# A minibinder at the surface of a MerR-type domain

The target is an HTH MerR-type domain-containing protein from Enterococcus: MVTIKQIAEQFGVTAHTIRFYEKEKLIAIPRNERGIRDFDEQAVNRMKTILHYRNVGMSLEDIRQVLAHSNDHNFSLNVLARTKDELDRKIEELEETRSYLYRKIAIHKELAEKENLEKLDNEEHAPIHKAE

Our starting point is a minibinder of 79 residues: MIRRFSASRRRKAKRRVKAEAKGMNLNEAREYLRFLLDEFFDDDDDDDDDDDDEDDREDLLFYIIFLIEYLDEMEKRRR

This is the structural model for those sequences.
Amino acid sequence: MVTIKQIAEQFGVTAHTIRFYEKEKLIAIPRNERGIRDFDEQAVNRMKTILHYRNVGMSLEDIRQVLAHSNDHNFSLNVLARTKDELDRKIEELEETRSYLYRKIAIHKELAEKENLEKLDNEEHAPIHKAE
Amino acid sequence: MIRRFSASRRRKAKRRVKAEAKGMNLNEAREYLRFLLDEFFDDDDDDDDDDDDEDDREDLLFYIIFLIEYLDEMEKRRR
Repeated sequence: MVTIKQIAEQFGVTAHTIRFYEKEKLIAIPRNERGIRDFDEQAVNRMKTILHYRNVGMSLEDIRQVLAHSNDHNFSLNVLARTKDELDRKIEELEETRSYLYRKIAIHKELAEKENLEKLDNEEHAPIHKAE
Repeated sequence: MIRRFSASRRRKAKRRVKAEAKGMNLNEAREYLRFLLDEFFDDDDDDDDDDDDEDDREDLLFYIIFLIEYLDEMEKRRR
């Protein structure tokens, strides 16, 4: 028997989240004769799929629709194309952020080199106090 | 009855809530918060799992608090 606690630990999520996905009809989890959730292979694979789509930034509603229309490839492609566009935009923003950082690093490198040369000159004449 | 590892559980709960809420839009995060609040106040009594101890309720309270903070941050990012 695979319990909800075991699945939560395996995927690094809370049991509350798994129950939420079930309430939102993203996953159907079998119950044993005592009414306790008992994950079968299909439910485990569904959890993995949900989390992969979440990781790329899909909304829960989009995930629900893609899973519900799994045999309608044009529908799924439409949703995935929107998800790709949003992910590409985030990547571009991160690249811009990285470019700003690299420029700042280059500027401070040049200024630090200039300061170091000035300190060497000052240490040659007055090594025990600052140049000012 | 307070255990010494409460801080470790708090850090774990915060990390888990952030991972769960990542990628949620504002409406989804609000629905998740409403769901957690319903569980905390025991409005839904069809729970037949092994989440009946005080540690689970304390973790749920932390999840609610951190999710509220996350929602507030999301609303600020919308301007």

The site centres on the target helix bearing His16, Thr17, Arg19, Phe20 and Lys23. Gly12, Val13 and Thr14 lead into that helix, and the stretch from Arg54 to Glu61 lies alongside. The binder faces this surface with helices 1, 2 and 4 and their neighbouring loops.

Every structure and outcome here is a model's prediction, plausible but untested by experiment. Mutations are always in the binder, and each mutant is built on and compared with the best design so far, the incumbent.

## Helix 2 and the target's Ser59 to Glu61

We begin with Glu28Gln and Glu31Met. Glu28 rests against target Ser59 and Leu60 and hydrogen-bonds to the backbone of Leu60 and Glu61, while Glu31 sits near the like-charged target Glu24. This mutant should bind less avidly than the incumbent. Gln28 keeps only the packing on target Leu60, Met31 hardly reaches the target, and binder Lys22 loses its backbone bond to target Arg54. A carboxylate suits exposed backbone amides, and losing it may outweigh any relief from repulsion.

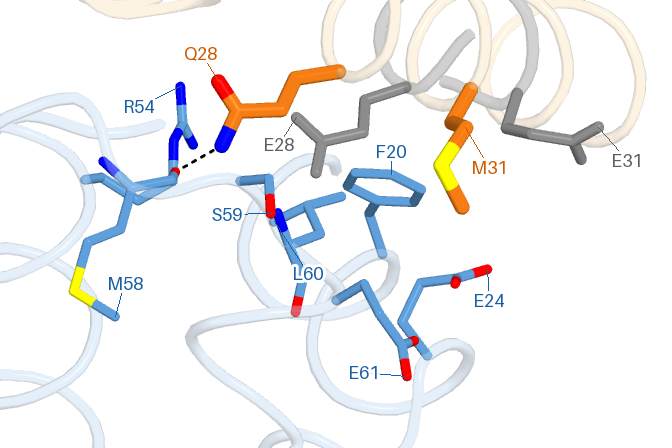
Glu28Gln and Glu31Met near target Phe20, Glu24 and Ser59 to Glu61, with old side chains in gray, new ones in orange and target residues in blue. Each close-up shows one of several predicted models, with close polar atoms joined by dashes; only those that persist from model to model count as bonds in the text.

Next, Glu28Phe replaces the same glutamate, and Phe35Glu replaces a ring lying on target Arg19, Phe20 and Lys23. Together they are predicted to reduce binding. The model cannot place this mutant with confidence, so any explanation is tentative, but it gives up both a hydrogen-bond acceptor and a nonpolar surface.

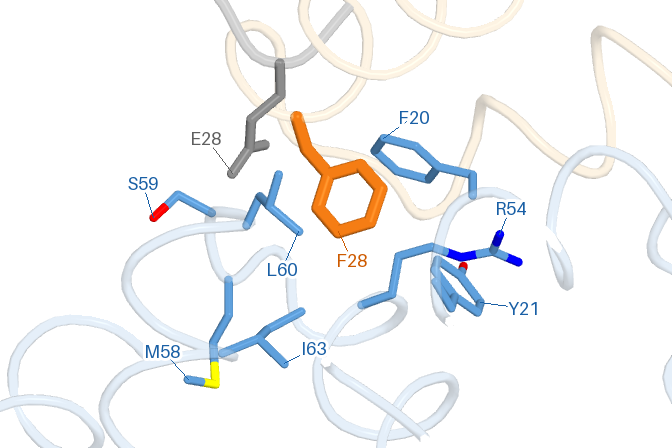
Glu28Phe beside target Ser59, Leu60 and Ile63.

## From the loop after helix 1 to the central helix of the site

Now take Lys22Phe and Asn25Lys. Lys22 bonds through its backbone to target Arg54, and Asn25 has no steady partner. With this pair, affinity will probably increase, and the mutant becomes the incumbent. Phe22 keeps the backbone bond and adds packing on target Gly57 and Lys90, while Lys25 leans on target Ser59. Either could help by extending the contact surface.

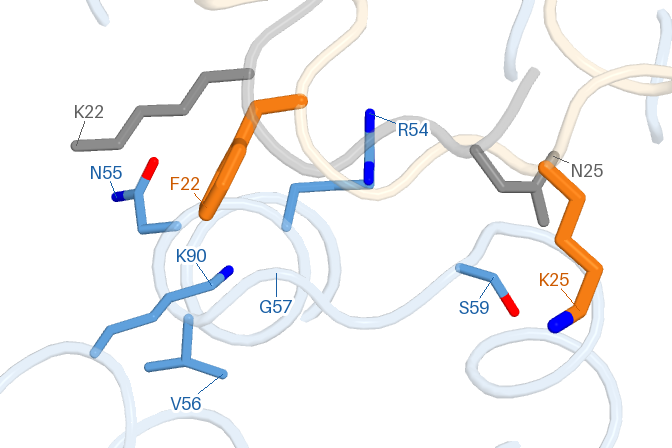
Lys22Phe and Asn25Lys with target Arg54 to Gly57, Ser59 and Lys90.

Glu31Gln alters a residue that grazes target Phe20, and Leu60Arg replaces a leucine packed on target His16. Predicted affinity comes out far behind the incumbent's. No reliable pose emerges, though one suspects that an arginine is unwelcome so near target His16 and the positive Arg19.

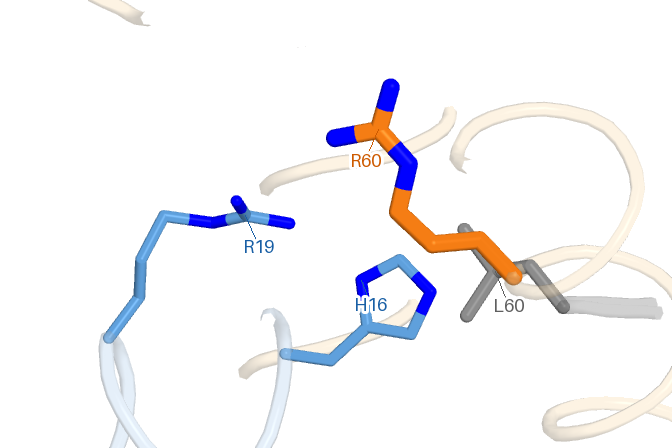
Leu60Arg beside target His16 and Arg19.

Consider Glu20Asp with Tyr32Phe. Glu20 hydrogen-bonds to target Thr17 and the backbone of Thr14, and through its own backbone to Arg54. Tyr32 bonds to target Thr17 and packs on Phe20. This binder should hold on about as avidly as the incumbent, which stays. Asp20 loses the Thr14 bond but keeps the others, and Phe32 packs on both target Thr17 and Phe20. The hydroxyl may be dispensable, or a gain and a loss may cancel.

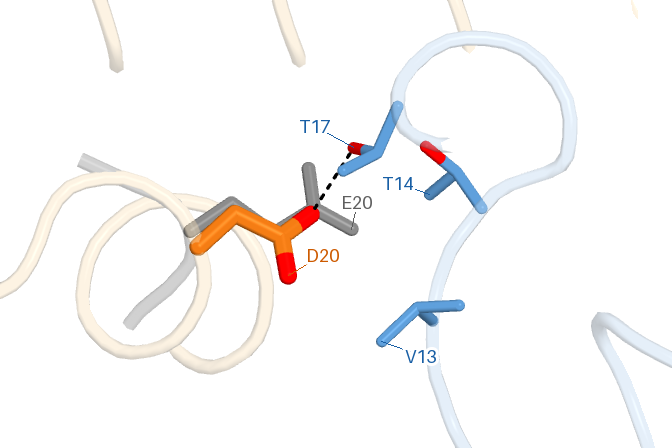
Glu20Asp next to target Val13, Thr14 and Thr17.

Tyr32Phe returns, again removing the hydroxyl that bonds to target Thr17, now with Ala19Lys at a position without steady contacts. The pair is predicted to boost binding, and we carry both forward. Phe32 packs as in the previous mutant, Lys19 brushes target Asn55, and binder Glu20 gains contact with target Val13. The ring plausibly suits the threonine's methyl group and the aromatic neighbour, but we cannot divide the credit.

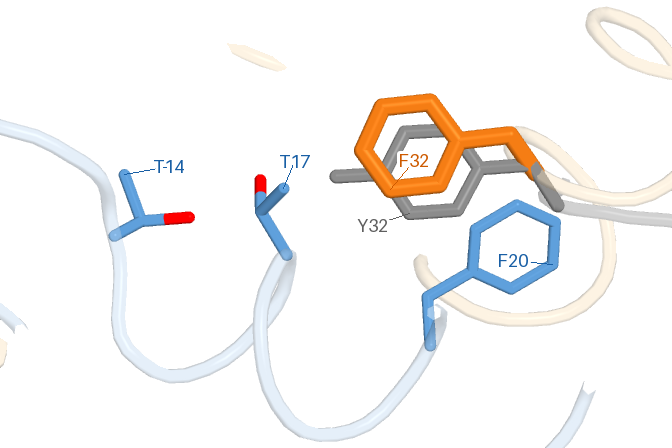
Tyr32Phe against target Thr14, Thr17 and Phe20.

Then come Gly23Val and Phe35Tyr. Gly23 skims target Arg54 and Gly57 to Ser59, and Phe35 lies on target Arg19, Phe20 and Lys23. Affinity will probably fall sharply. Tyr35 keeps those partners and Val23 packs on target Arg54, but the pose shifts. Binder residues 20 and 22 lose their backbone bonds to Arg54, despite new salt bridges to target Glu9. A branched side chain may not fit this close-lying loop, though the tyrosine could also contribute.

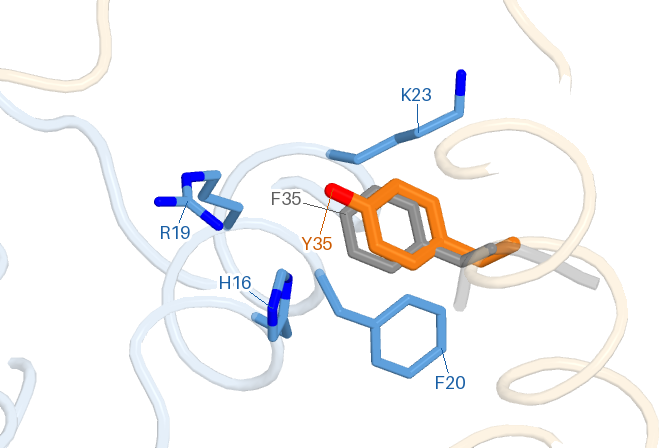
Phe35Tyr with target His16, Arg19, Phe20 and Lys23.

## The acidic stretch and the polar contacts

Asp48Gly and Asp56Glu change two residues with no lasting hold on the target. Computed affinity comes out about even, so the incumbent stands. Gly48 finds no partner, Glu56 just reaches target Lys5, and binder Asp47 forms a salt bridge with target Arg19. With so many acids nearby, individual ones may be interchangeable.

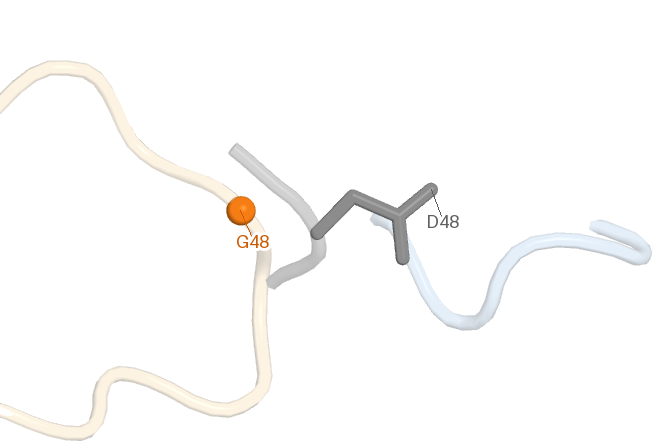
Asp48Gly, with the old binder laid onto the new pose and no target residue near enough to draw.

Glu39Gln changes a residue that packs and hydrogen-bonds with target His16 and forms a salt bridge with Arg19. Its companion, Glu54Asp, has no steady contact to lose. The mutant should bind about as avidly as the incumbent and is not kept. Gln39 retains only the hydrogen bond, and Asp54 remains unengaged, suggesting that the salt bridge is not essential.

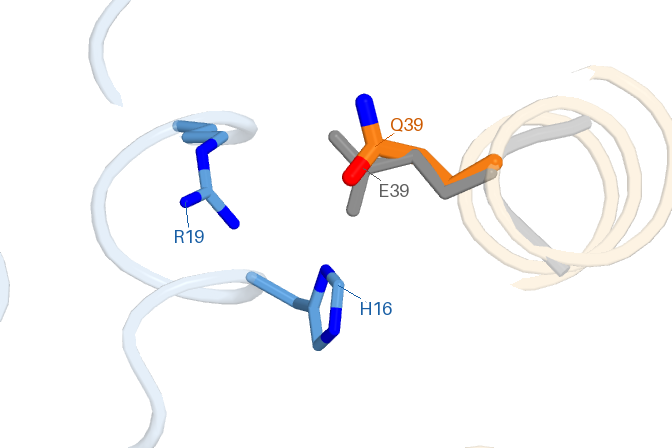
Glu39Gln facing target His16 and Arg19.

Now two acids become amides, Glu20Gln and Glu54Gln. Glu20 packs on target Val13 and Thr17 and bonds to Thr17 and Arg54, while Glu54 stands free. In this binder, the pair is expected to reduce binding. Gln20 keeps its bonds but leaves Val13, and Gln54 engages nothing. Since aspartate was tolerated at both positions, negative charge may matter, most plausibly at position 20.

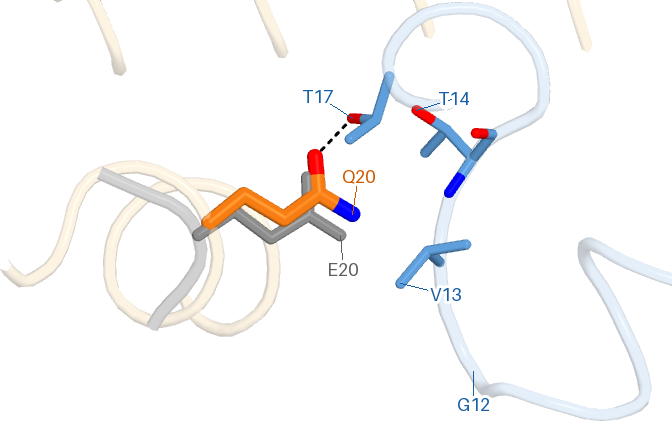
Glu20Gln beside target Gly12, Val13, Thr14 and Thr17.

## Around the target's His16, Arg19 and Phe20

Ala21Gly trims a residue that brushes target Arg54, and Leu36Phe enlarges one packed on target His16. Affinity will probably drop a long way. Yet Gly21 still brushes Arg54, Phe36 touches both His16 and Thr17, and new contacts appear elsewhere. The contacts do not explain the loss; glycine might loosen helix 1, or the ring might crowd the site.

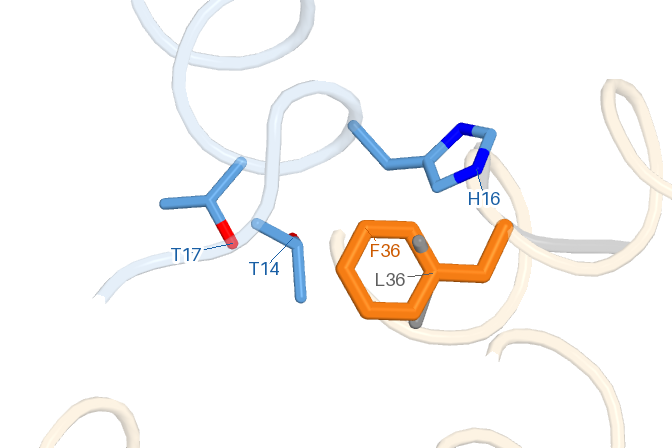
Leu36Phe over target Thr14, His16 and Thr17.

Lys19Arg replaces the lysine grazing target Asn55, while Phe35Tyr again alters the ring on target Arg19, Phe20 and Lys23. Modelled affinity comes out behind the incumbent's. The new arginine bonds to the backbone of target Gly12, binder Asp48 pairs with target Arg37, and Tyr35 keeps the same neighbours. These contacts show no obvious fault, but the added hydroxyl may be costly to accommodate.

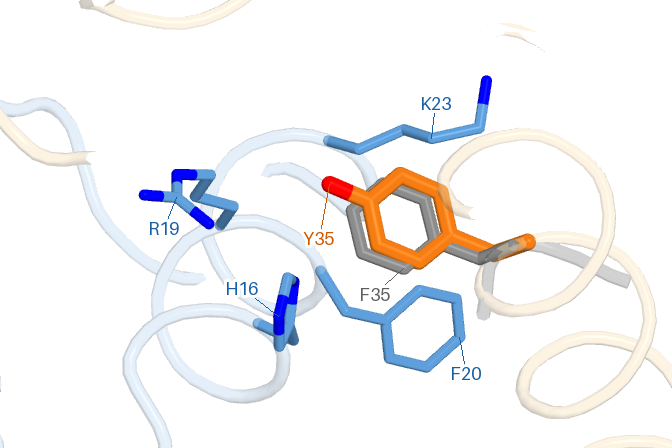
Phe35Tyr alongside target Arg19, Phe20 and Lys23.

Next are Glu31Trp and Glu39Arg. Glu31 now packs on target Phe20, and Glu39 engages target His16 and Arg19. This mutant should bind far less avidly than the incumbent. Trp31 lies on target Phe20 and Glu24, while Arg39 loses His16 and brings its positive charge up to Arg19. A neutral glutamine was tolerated at 39, so repulsion is a likely cause, although the tryptophan is not cleared.

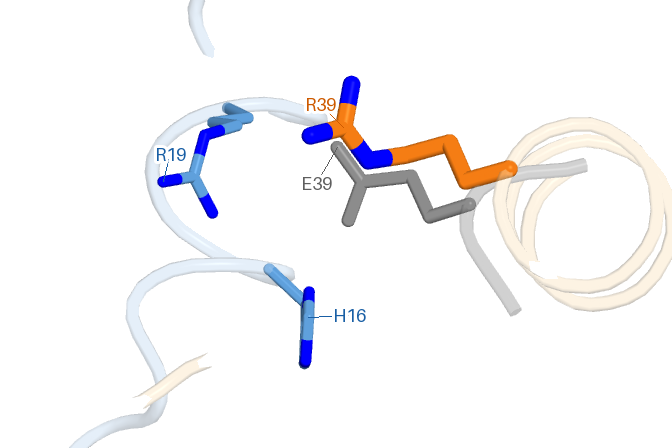
Glu39Arg near target His16 and Arg19.

Phe35Arg removes the ring from target Arg19, Phe20 and Lys23, and Glu54Lys reverses a charge with no steady partner. The pair is predicted to reduce binding greatly. Arg35 still lies on Phe20 and Lys23, but leaves Arg19 and faces the lysine's like charge. Lys54 stays unengaged, and binder Phe22 slips off target Val56. This basic patch probably resists another cation.

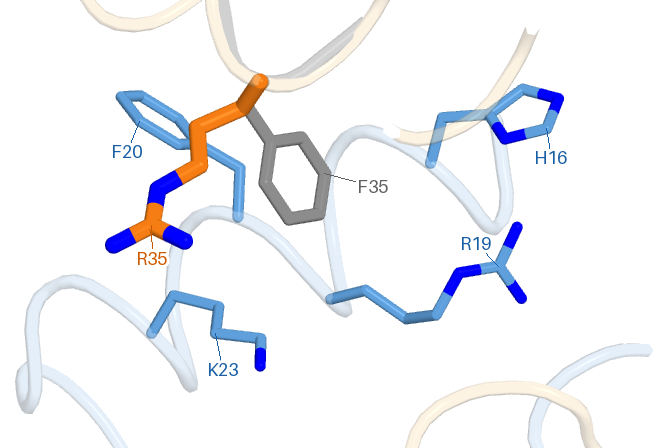
Phe35Arg among target His16, Arg19, Phe20 and Lys23.

## The end of helix 1 and its neighbours

Glu20Phe replaces the acid that touches target Val13 and bonds to Thr17, and Asp55Glu lengthens an unengaged residue. Affinity will probably decrease. The new ring packs on target Thr17 and Tyr21 and the backbone bond to Arg54 survives, but the Thr17 hydrogen bond and Val13 contact go. Glu55 finds no partner. Here again, position 20 seems to prefer a carboxylate.

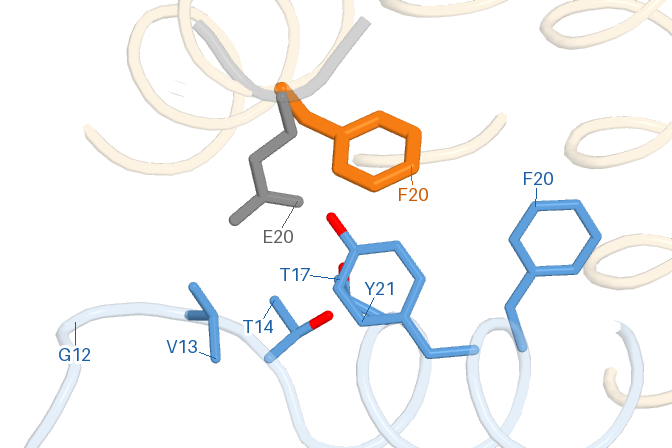
Glu20Phe near target Val13, Thr14, Thr17 and Tyr21.

Phe22Leu changes the ring on target Val56, Gly57 and Lys90, and Phe35Tyr the ring on target Arg19, Phe20 and Lys23. Predicted affinity comes out far behind. Leu22 keeps only its backbone bond to target Arg54, binder Glu20 leaves target Val13, and Tyr35 keeps its partners. Lost packing probably contributes, and Tyr35 has now fared poorly with three different companions.

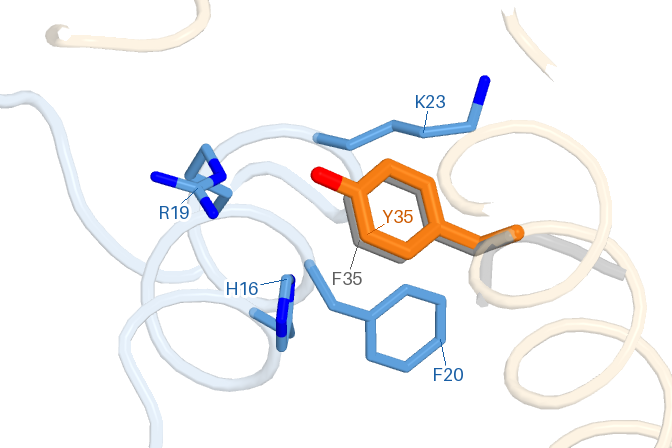
Phe35Tyr amid target His16, Arg19, Phe20 and Lys23.

Phe22Met revisits the ring on target Val56, Gly57 and Lys90, together with Asp51Gln at a residue that skims target Lys5. The mutant should bind less avidly than the incumbent. Met22 keeps the backbone bond but trades the ring's packing for target Asn55. Gln51 disengages, and binder Asp52 pairs with Lys5. Like leucine, methionine seems unable to replace a broad, flat ring.

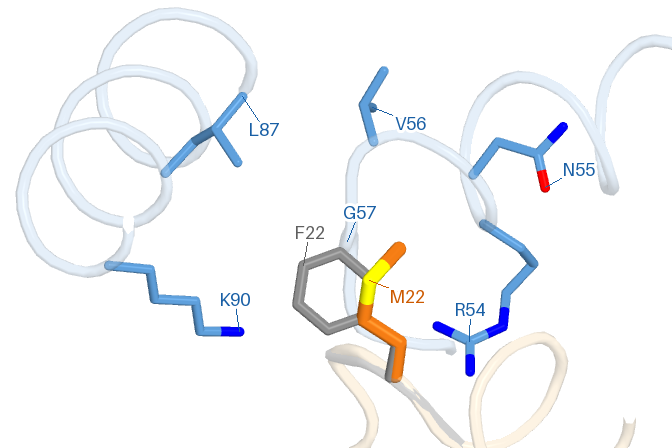
Phe22Met with target Arg54 to Gly57, Leu87 and Lys90.

Glu31Ala shortens the side chain resting on target Phe20, and Asp51Pro replaces the acid near target Lys5. Together they are expected to leave binding about the same, and the incumbent stays. Ala31 still packs on Phe20, while Pro51 has no steady contact. Neither acid appears necessary.

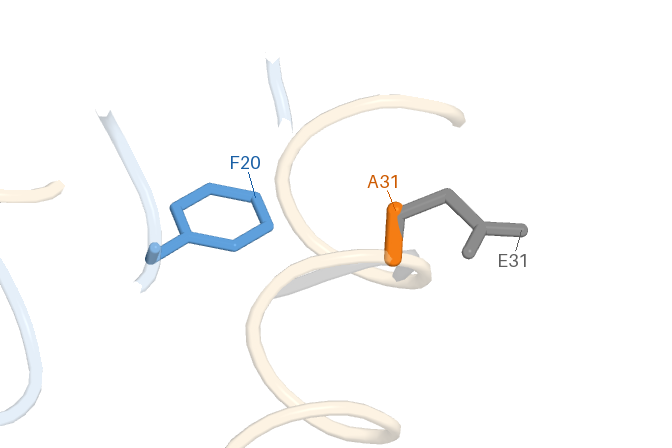
Glu31Ala beside target Phe20.

Now consider Arg16Gln and Leu36Asp. Binder Arg16 packs on target Thr14, and Leu36 on target His16. Affinity will probably increase, and this mutant takes over as incumbent. Gln16 stays on Thr14 and, along with binder Lys19, bonds to the backbone of target Gly12. Asp36 hydrogen-bonds to His16 as binder Glu39 lets go of it, and binder Glu20 gains packing and a hydrogen bond with Thr14. A richer polar network is the likely reason, though neither mutation is tested alone.

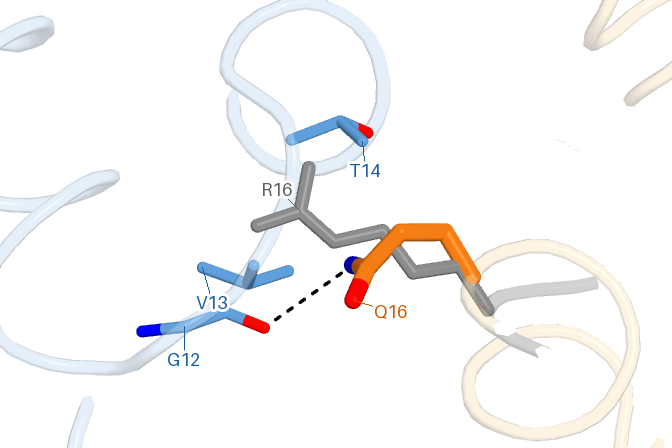
Arg16Gln next to target Gly12, Val13 and Thr14.

## What this surface asks of a binder

The best design overall carries Arg16Gln, Ala19Lys, Lys22Phe, Asn25Lys, Tyr32Phe and Leu36Asp: MIRRFSASRRRKAKRQVKKEAFGMKLNEAREFLRFDLDEFFDDDDDDDDDDDDEDDREDLLFYIIFLIEYLDEMEKRRR

Its interface is modelled with confidence, and it is predicted to bind far better than the starting design.

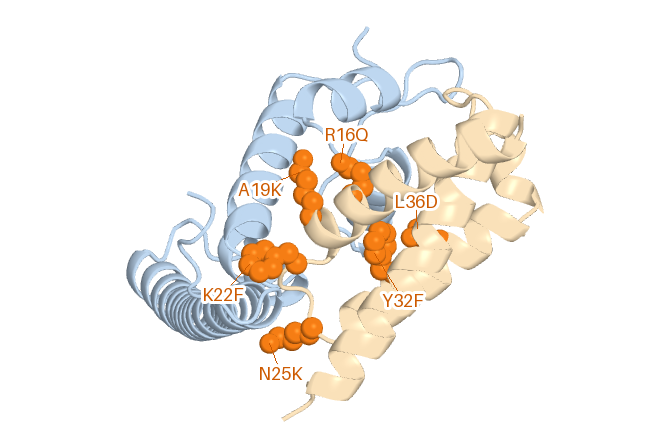
The final complex, with the target in pale blue, the binder in pale orange and side chains that differ from the start as orange spheres.

Remembering that mutations were always tested in pairs, we can say the predictions favor phenylalanine at three binder positions: 22 against target Asn55 to Gly57 and Lys90, 32 against His16, Thr17 and Phe20, and 35 against Arg19, Phe20 and Lys23. Binder Leu60 and Tyr63 add packing on target His16, and Lys25 on target Ser59.

Around these, they favor well-placed polar groups: an acid at 20 for target Thr14 and Thr17, glutamate at 28 for the backbone of Leu60 and Glu61, aspartate at 36 for His16, and Gln16 and Lys19 for the backbone of Gly12. Binder residues 20 and 22 should keep their backbone bonds to target Arg54. Position 31 accepts alanine, 39 accepts glutamine, and the acidic stretch tolerates several changes.

The predictions argue against arginine at binder positions 35, 39 and 60, all near the target's His16 and Arg19, and against tyrosine at 35 or aliphatic replacements at 22. More tentatively, they discourage added bulk at 23 and 36 and glycine at 21.